Mutating a minibinder against a bacterial phosphoheptose isomerase

The target is a bacterial phosphoheptose isomerase, or possibly one domain of it.

Target sequence: MKKRTTIWLIDIDGTVCEDIPNEQAYLFGAAKPLPGALEKVKEFYERGDRVTFFTSRTSEHAEITEAWLKNHGFPFESVCYNKPRINEGEEYHWIDNKSVYSSYLPEGLR

Starting binder sequence: MLVRAYRFRFYYPPEDEETDLIIFIPADEPFEIVEALARRMMELLAERNGRDVADYELYFEGVSDPVPAEDAFALLNR

Folding the sequences together gives this model.
């Protein structure tokens, strides 16, 4: 019997902790967790789901960010950094840095 | 803050394998960003499994109404 796998991709700022803008990165280590988030993420993980966090935080803050998650007891297998920002006048094509999307993506984006 | 849950499904035909992806993200994020995140997760999953992402199929299954972030986790068990 094949099991169906569920992956949770959960934003960090404003979702599992108070919303902290990147300009205030010095606050990341002291961020207050939002009520109920830890218990639910633990529930998903304990039942066999996979958890990945994602964030607009840059990878230079990975150590403090992952330490915060671990210190508060959040289970996860990875964190994806550098969530794209449309409002910078740029397209979300940071994925285009893979440059092979026309050859390897299941369907063309555009 | 209001958030939405987006549901995607990855299908990998060589193994007849399905993966549900649930993205939990602020409600004001444009769909283009959410889809880009889903495709990035499919790529990371393919890499972790030693697979070619070109063999995967991506399906968008739906999106929730906006809900306050503190309430959203409770709704995911409905």

Every structure here is a computed model, and every effect on binding comes from a calculation rather than an experiment.

The first design puts Leu21Val into the starting binder, our initial template, and the predicted interaction is neither stronger nor weaker. Leu21, on the binder's second strand, rests against target Ile7, while the shorter valine only grazes it. That bit of packing seems dispensable, but trimming it gains nothing, so the template keeps leucine.

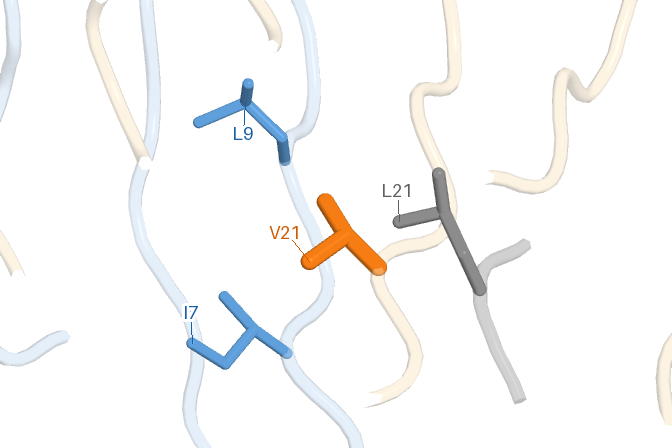
Leu21Val beside target Ile7 and Leu9, with the old side chain in gray, the new one in orange and target residues in blue. The close-ups each come from a single predicted structure, whose polar contacts are dashed; the description keeps to bonds found in a majority of the models.

With Met41Leu/Arg48His/Ala74Met, the computed outcome is a loss of binding. On the binder's first helix, residue 41 trades target Leu9 and Thr52 for Ile7. His48 gives up a salt bridge to target Glu77, though it also escapes the like charge of target Arg50, and Met74 finds no lasting partner. The binder shifts, and its Arg40 loses a hydrogen bond to the backbone of target Tyr81. Any of these losses could contribute, and the set is dropped.

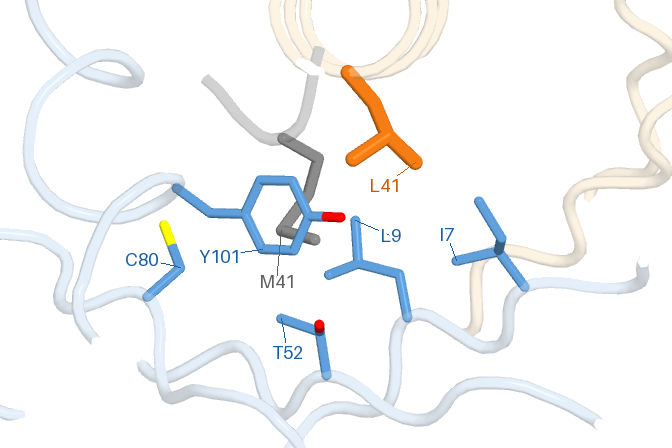
Met41Leu with target Ile7, Leu9 and Thr52.

Asp20Asn/Glu35Lys/Arg40His is expected to leave binding as it is. Asn20 loses the salt bridge to target Arg4, but keeps the backbone hydrogen bonds to target Thr5 and Ile7 and adds a hydrogen bond to Thr6. As the binder repositions, His40 lets go of target Tyr81, Lys35 reaches target Ile95, and binder Arg39 meets target Trp94. Gains and losses may cancel, and the template stays.

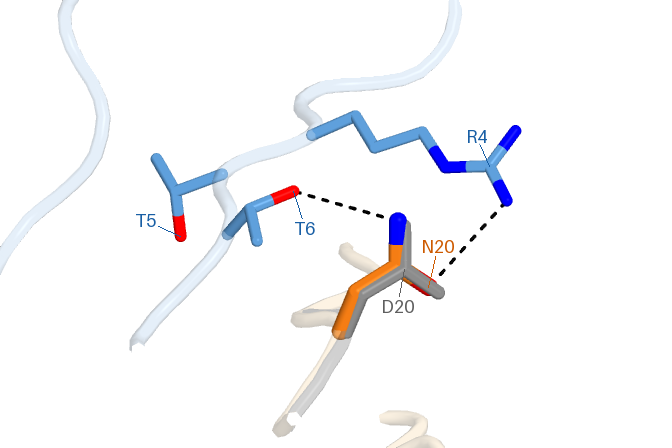
Asp20Asn near target Arg4, Thr5 and Thr6, with the old binder overlaid on the new pose.

Relative to the template, Glu35Pro/Leu44Asn/Val53Thr makes no real difference to modelled binding. Pro35 lies against target Trp94, Asn44 loses a faint contact with target Cys80, and loop residue 53 stays out of the interface. The pose moves, adding packing around target Lys83 and Pro84, but none of the mutations is kept.

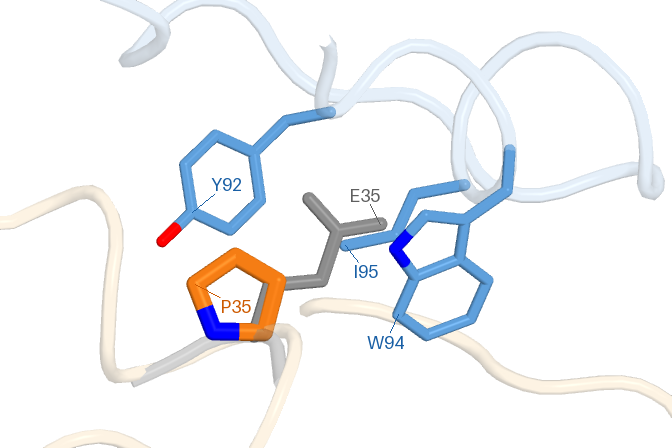
Glu35Pro near target Tyr92, Trp94 and Ile95, with the old binder overlaid on the new pose.

For Asp16Met/Glu18Asp/Ile33Pro/Tyr56Phe, the predicted result is a large loss. The variant cannot be placed reliably on the target, so only the old contacts offer clues. Binder Glu18 forms a salt bridge with target Arg4, which a shorter aspartate might miss. Binder Ile33 sits against target Pro84, and proline, lacking a backbone NH, could disturb the helix there. The set is discarded.

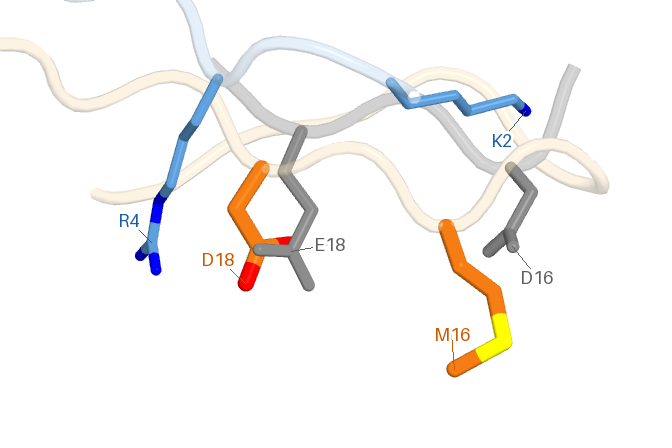
Glu18Asp and Asp16Met near target Lys2 and Arg4, with the variant laid onto the earlier pose.

Phe24Leu is expected to improve binding. Both residues pair the binder's second strand with the backbone of target Leu9 and Asp11, and both touch target Ile10. Phenylalanine also contacts target Thr15, whereas leucine contacts target Trp8. The smaller, branched side chain probably fits this hydrophobic surface better, even though binder Arg40 loses its bond to target Tyr81. This design becomes the template.

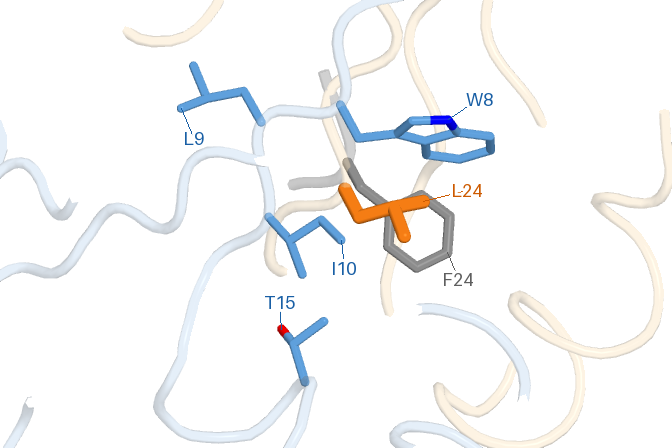
Phe24Leu among target Trp8, Leu9, Ile10 and Thr15.

Compared with that template, Leu58Val/Phe73Trp makes the predicted interaction stronger. On the binder's second helix, Phe73 already nestles among target Ile10, Thr15, Val16, Ala37, Lys40 and Val41. Tryptophan keeps those neighbors, reaches target Gly36 and hydrogen-bonds to the backbone of target Thr15, something an indole can do and a phenyl ring cannot. On the third strand, Val58 meets target Trp94 and Lys98, where leucine had no stable contact. Either mutation could supply the gain, and both are carried forward.

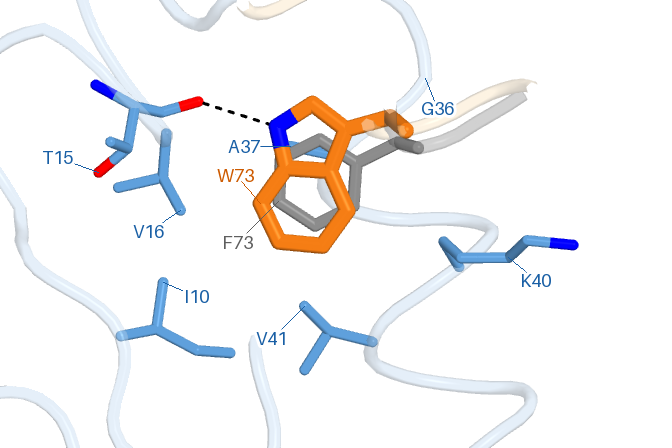
Phe73Trp surrounded by target Ile10, Thr15, Val16, Gly36, Ala37, Lys40 and Val41.

The modelled outcome of Ala5Ile/Asp20Tyr/Glu35Phe/Glu61Val is weaker engagement. Tyr20 preserves the strand pairing but replaces the salt bridge to target Arg4 with simple packing. Ile5 loses target Leu109, Phe35 moves from target Tyr92 and Ile95 to Trp94, and residue 61 remains uninvolved. New contacts with target Lys40 and Phe44 apparently fail to compensate, so the template is unchanged.

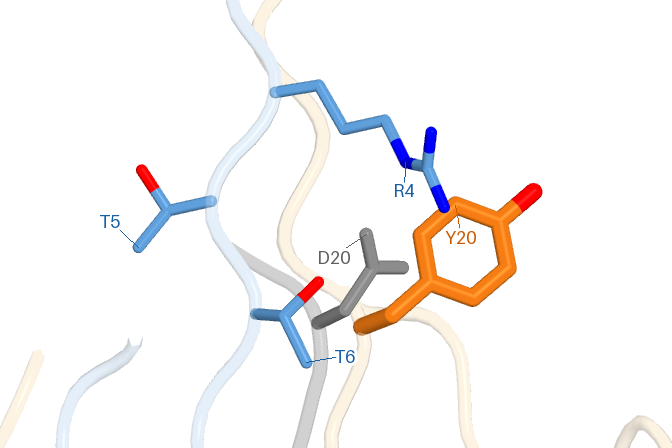
Asp20Tyr beside target Arg4, Thr5 and Thr6.

Glu32Ala/Glu43Arg/Gly62Leu/Arg78Gln is expected to weaken binding. Ala32 no longer reaches target Ile86, and the binder's last residue swaps a backbone hydrogen bond to target Arg47 for packing against target Arg110. Positions 43 and 62 have no persistent target contact either way. The binder shifts, and its first helix loses contacts with target Lys83, Pro84 and Tyr92, a plausible source of the decline. These mutations are left behind.

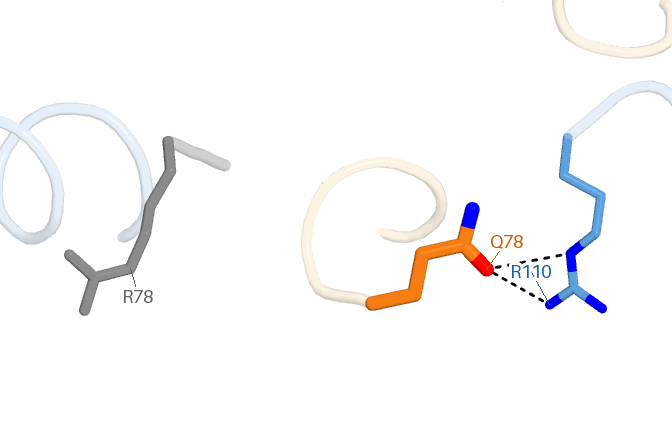
Arg78Gln near target Arg110, with the old binder overlaid on the new pose.

Against the template, Glu17Gln/Glu35Arg/Ala36Pro/Phe60Leu makes the computed interaction much weaker. Binder Ala36 fits against target Pro84 and Tyr92, whereas proline contacts target Ile86 and may distort the first helix. Arg35 leaves target Tyr92 and Ile95 for Trp94, and binder Ile33 and Arg39 lose contacts too, which is consistent with a disturbed helix. Gln17 gives up only a glancing contact with target Lys3, and Leu60 gains target Leu105. Nothing is kept.

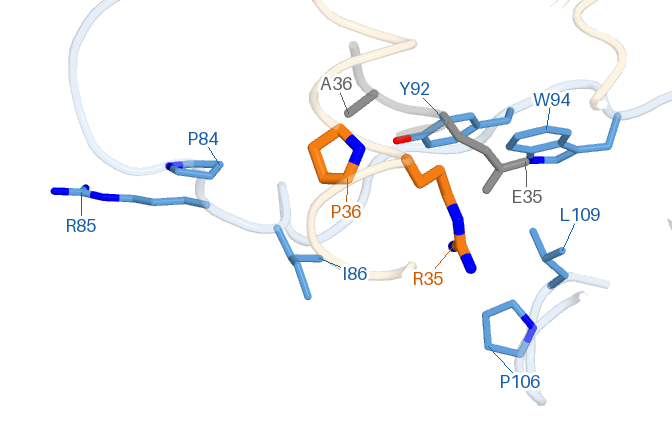
Glu35Arg and Ala36Pro near target Pro84, Ile86, Tyr92 and Trp94.

The predicted result of Phe31Met/Tyr56Pro is essentially no change. Met31 retains little of phenylalanine's contact with target Ile95, and binder Phe8 loses that partner as well. In exchange, the backbone of Pro56 hydrogen-bonds to target Lys98, and binder Phe60 pairs with the backbone of target Tyr101. It looks like an even trade, and the template stands.

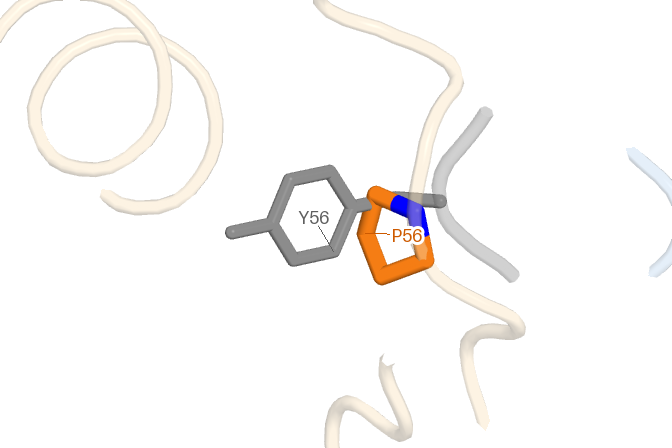
Tyr56Pro, with no target residue near enough to be drawn.

Glu18Arg/Asp20Asn/Glu61Ser is expected to weaken binding greatly. In the template, Glu18 and Asp20 both form salt bridges with target Arg4 and make backbone hydrogen bonds to the adjoining target strand. Neither Arg18 nor Asn20 holds any contact, while position 61 has none before or after. Asp20Asn was tolerated in an earlier combination, so the likelier problem is putting a positive charge beside target Arg4, or removing both acids at once. The template keeps both.

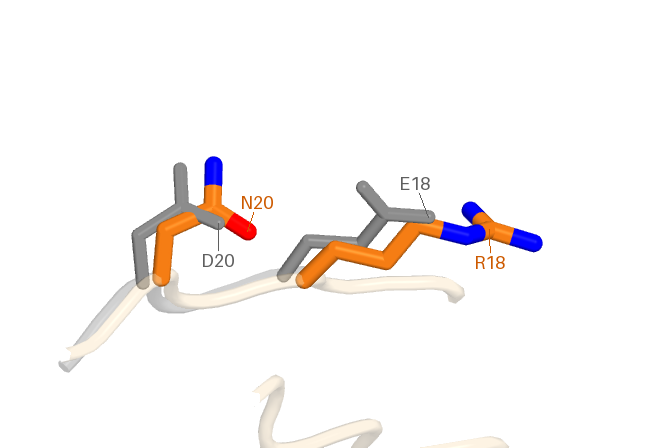
Asp20Asn and Glu18Arg, with the old binder overlaid on the new pose and no target residue near enough to be drawn.

Relative to the template, Arg9Tyr/Thr19Glu/Asp20Ala/Leu76Val makes modelled binding far weaker. Tyr9 removes a like charge near target Arg4, and Glu19 gains a salt bridge to target Arg50. However, Ala20 keeps only its backbone bonds and binder Glu18 also loses its salt bridge, again stripping target Arg4 of both acidic partners. Val76 still touches target Trp8 but loses Leu109 and a backbone bond to Lys40. The missing salt bridges are a reasonable suspect, though not isolated here, and the set is dropped.

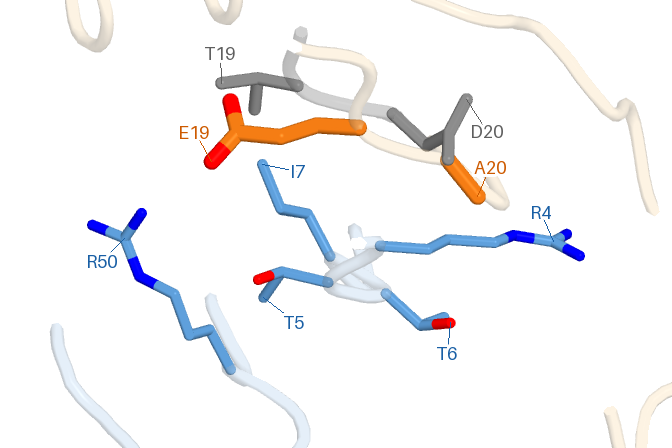
Asp20Ala and Thr19Glu with target Arg4, Thr5, Thr6, Ile7 and Arg50.

For Phe31Met/Tyr59Val/Glu70Val, computed engagement comes out about the same. Met31 loses target Ile95, Val59 still rests on target Tyr101, and Val70 settles against target Leu34 and Pro35. The aromatic rings at binder positions 31 and 59 seem replaceable in this combination, but the template is retained.

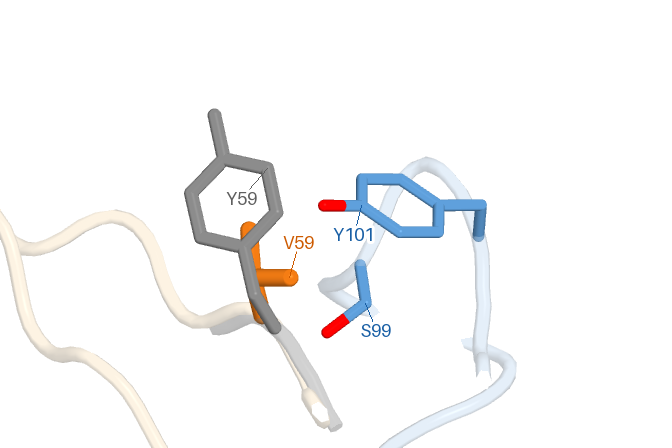
Tyr59Val beside target Ser99 and Tyr101.

Glu29Asp/Met41Gln/Met42Gln/Asn49Asp is expected to strengthen binding. Like the glutamate before it, loop residue Asp29 pairs with target Lys83 while sitting near the like charge of target Asp11. Gln41 keeps methionine's contact with target Leu9, Gln42 largely withdraws from target Trp94, and residue 49 has no regular partner. The contacts do not explain the gain. All four mutations enter the template.

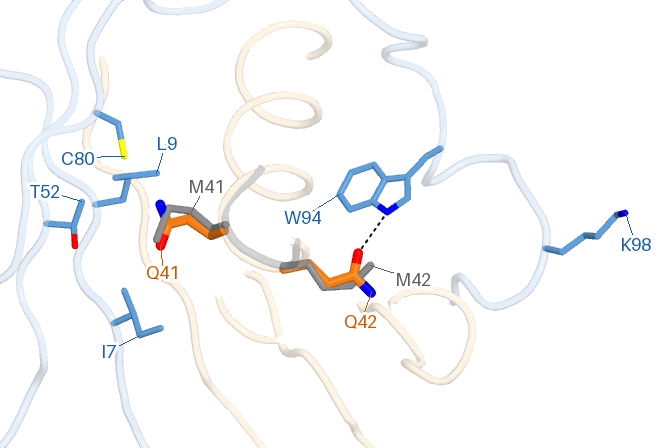
Met41Gln and Met42Gln near target Ile7, Leu9, Thr52 and Trp94.

On that background, Pro26Lys/Ile33Leu/Glu43Arg makes the predicted interaction stronger. Pro26, at the end of the second strand, lies against target Asp11, whereas lysine reaches out to form a salt bridge with target Asp19. Leu33 keeps target Lys83 but loses Ile86, and Arg43 stays clear of the target. Elsewhere, binder Val3 gains target Thr15 and binder Arg40 gains target Cys80. The new charge pair is an appealing explanation, though it is never tested alone. All three are carried forward.

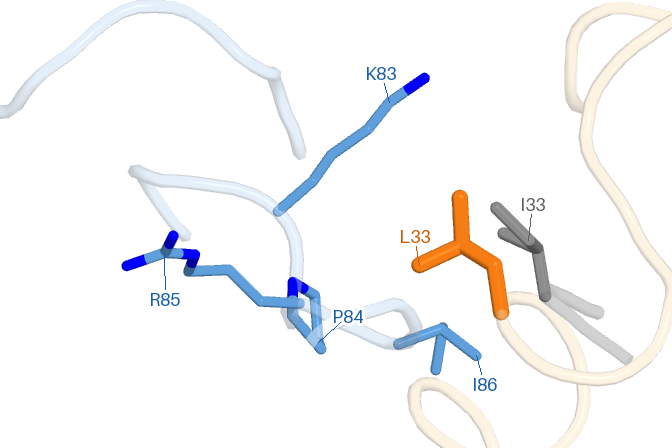
Ile33Leu beside target Lys83, Pro84, Arg85 and Ile86.

The outcome of Phe31Val/Ser64Thr is no appreciable change in predicted binding. Val31 picks up target Ile95, which Phe31 does not hold in this template, and loop residue 64 brushes target Tyr104 instead of Leu109. The shifted binder adds packing around target Trp94 and Ile95, but its Val3 loses target Thr15 and its Arg7 approaches the like charge of target Arg4. These effects may offset each other, and the template stays.

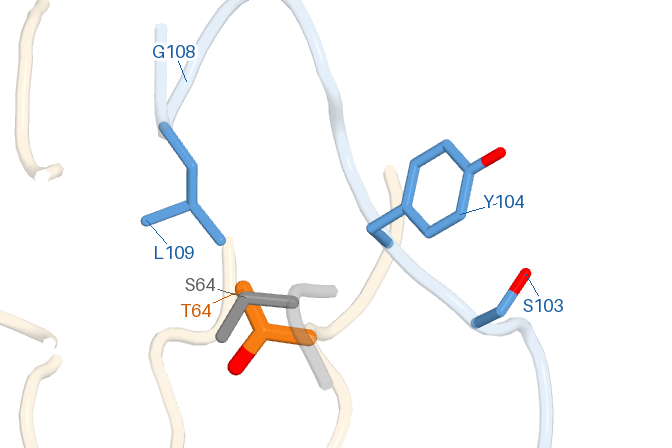
Ser64Thr near target Ser103, Tyr104, Gly108 and Leu109, with the old binder overlaid on the new pose.

The best design overall is therefore Phe24Leu/Pro26Lys/Glu29Asp/Ile33Leu/Met41Gln/Met42Gln/Glu43Arg/Asn49Asp/Leu58Val/Phe73Trp. It is predicted to bind far better than the starting binder, with a confidently modelled interface.

Final binder sequence: MLVRAYRFRFYYPPEDEETDLIILIKADDPFELVEALARRQQRLLAERDGRDVADYEVYFEGVSDPVPAEDAWALLNR

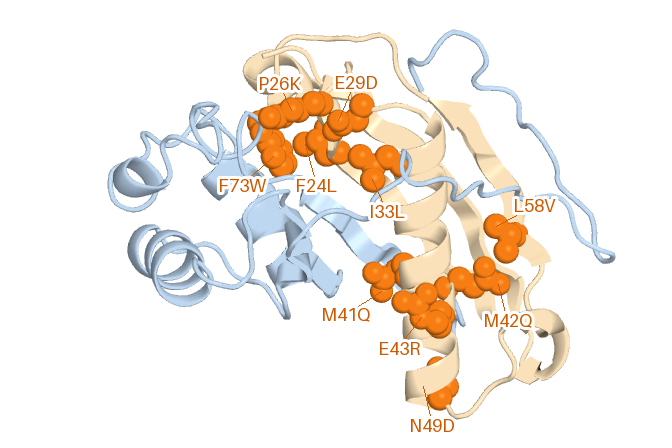
The whole final complex, with the target in pale blue, the binder in pale orange and side chains that differ from the start as orange spheres.

Against this target, the predictions favor a binder strand, residues 18 to 24, that pairs backbone to backbone with the target from Lys3 to Asp11. Its side chains at 21 to 24 are aliphatic, covering target Ile7 through Ile10, and leucine over phenylalanine at 24 is the only gain traced to a single mutation. Complementary charges flank this stretch: Glu18 and Asp20 for target Arg4, Lys26 for target Asp19, and an acid at 29 for target Lys83.

Around that strand, the favored designs place Trp73 in the pocket formed by target Ile10, Ala37, Lys40 and Val41, with a hydrogen bond to the target Thr15 backbone, and Val58 against target Trp94. The first helix lays a small Ala36 on target Tyr92 and a hydrophobic Leu37 on target Leu9, Phe54 and Pro84.

The predictions argue against losing both salt bridges to target Arg4, and against proline at binder positions 33 or 36, although proline is tolerated at 35 and 56. Each of those warnings comes from designs with several mutations, so treat them as inferences.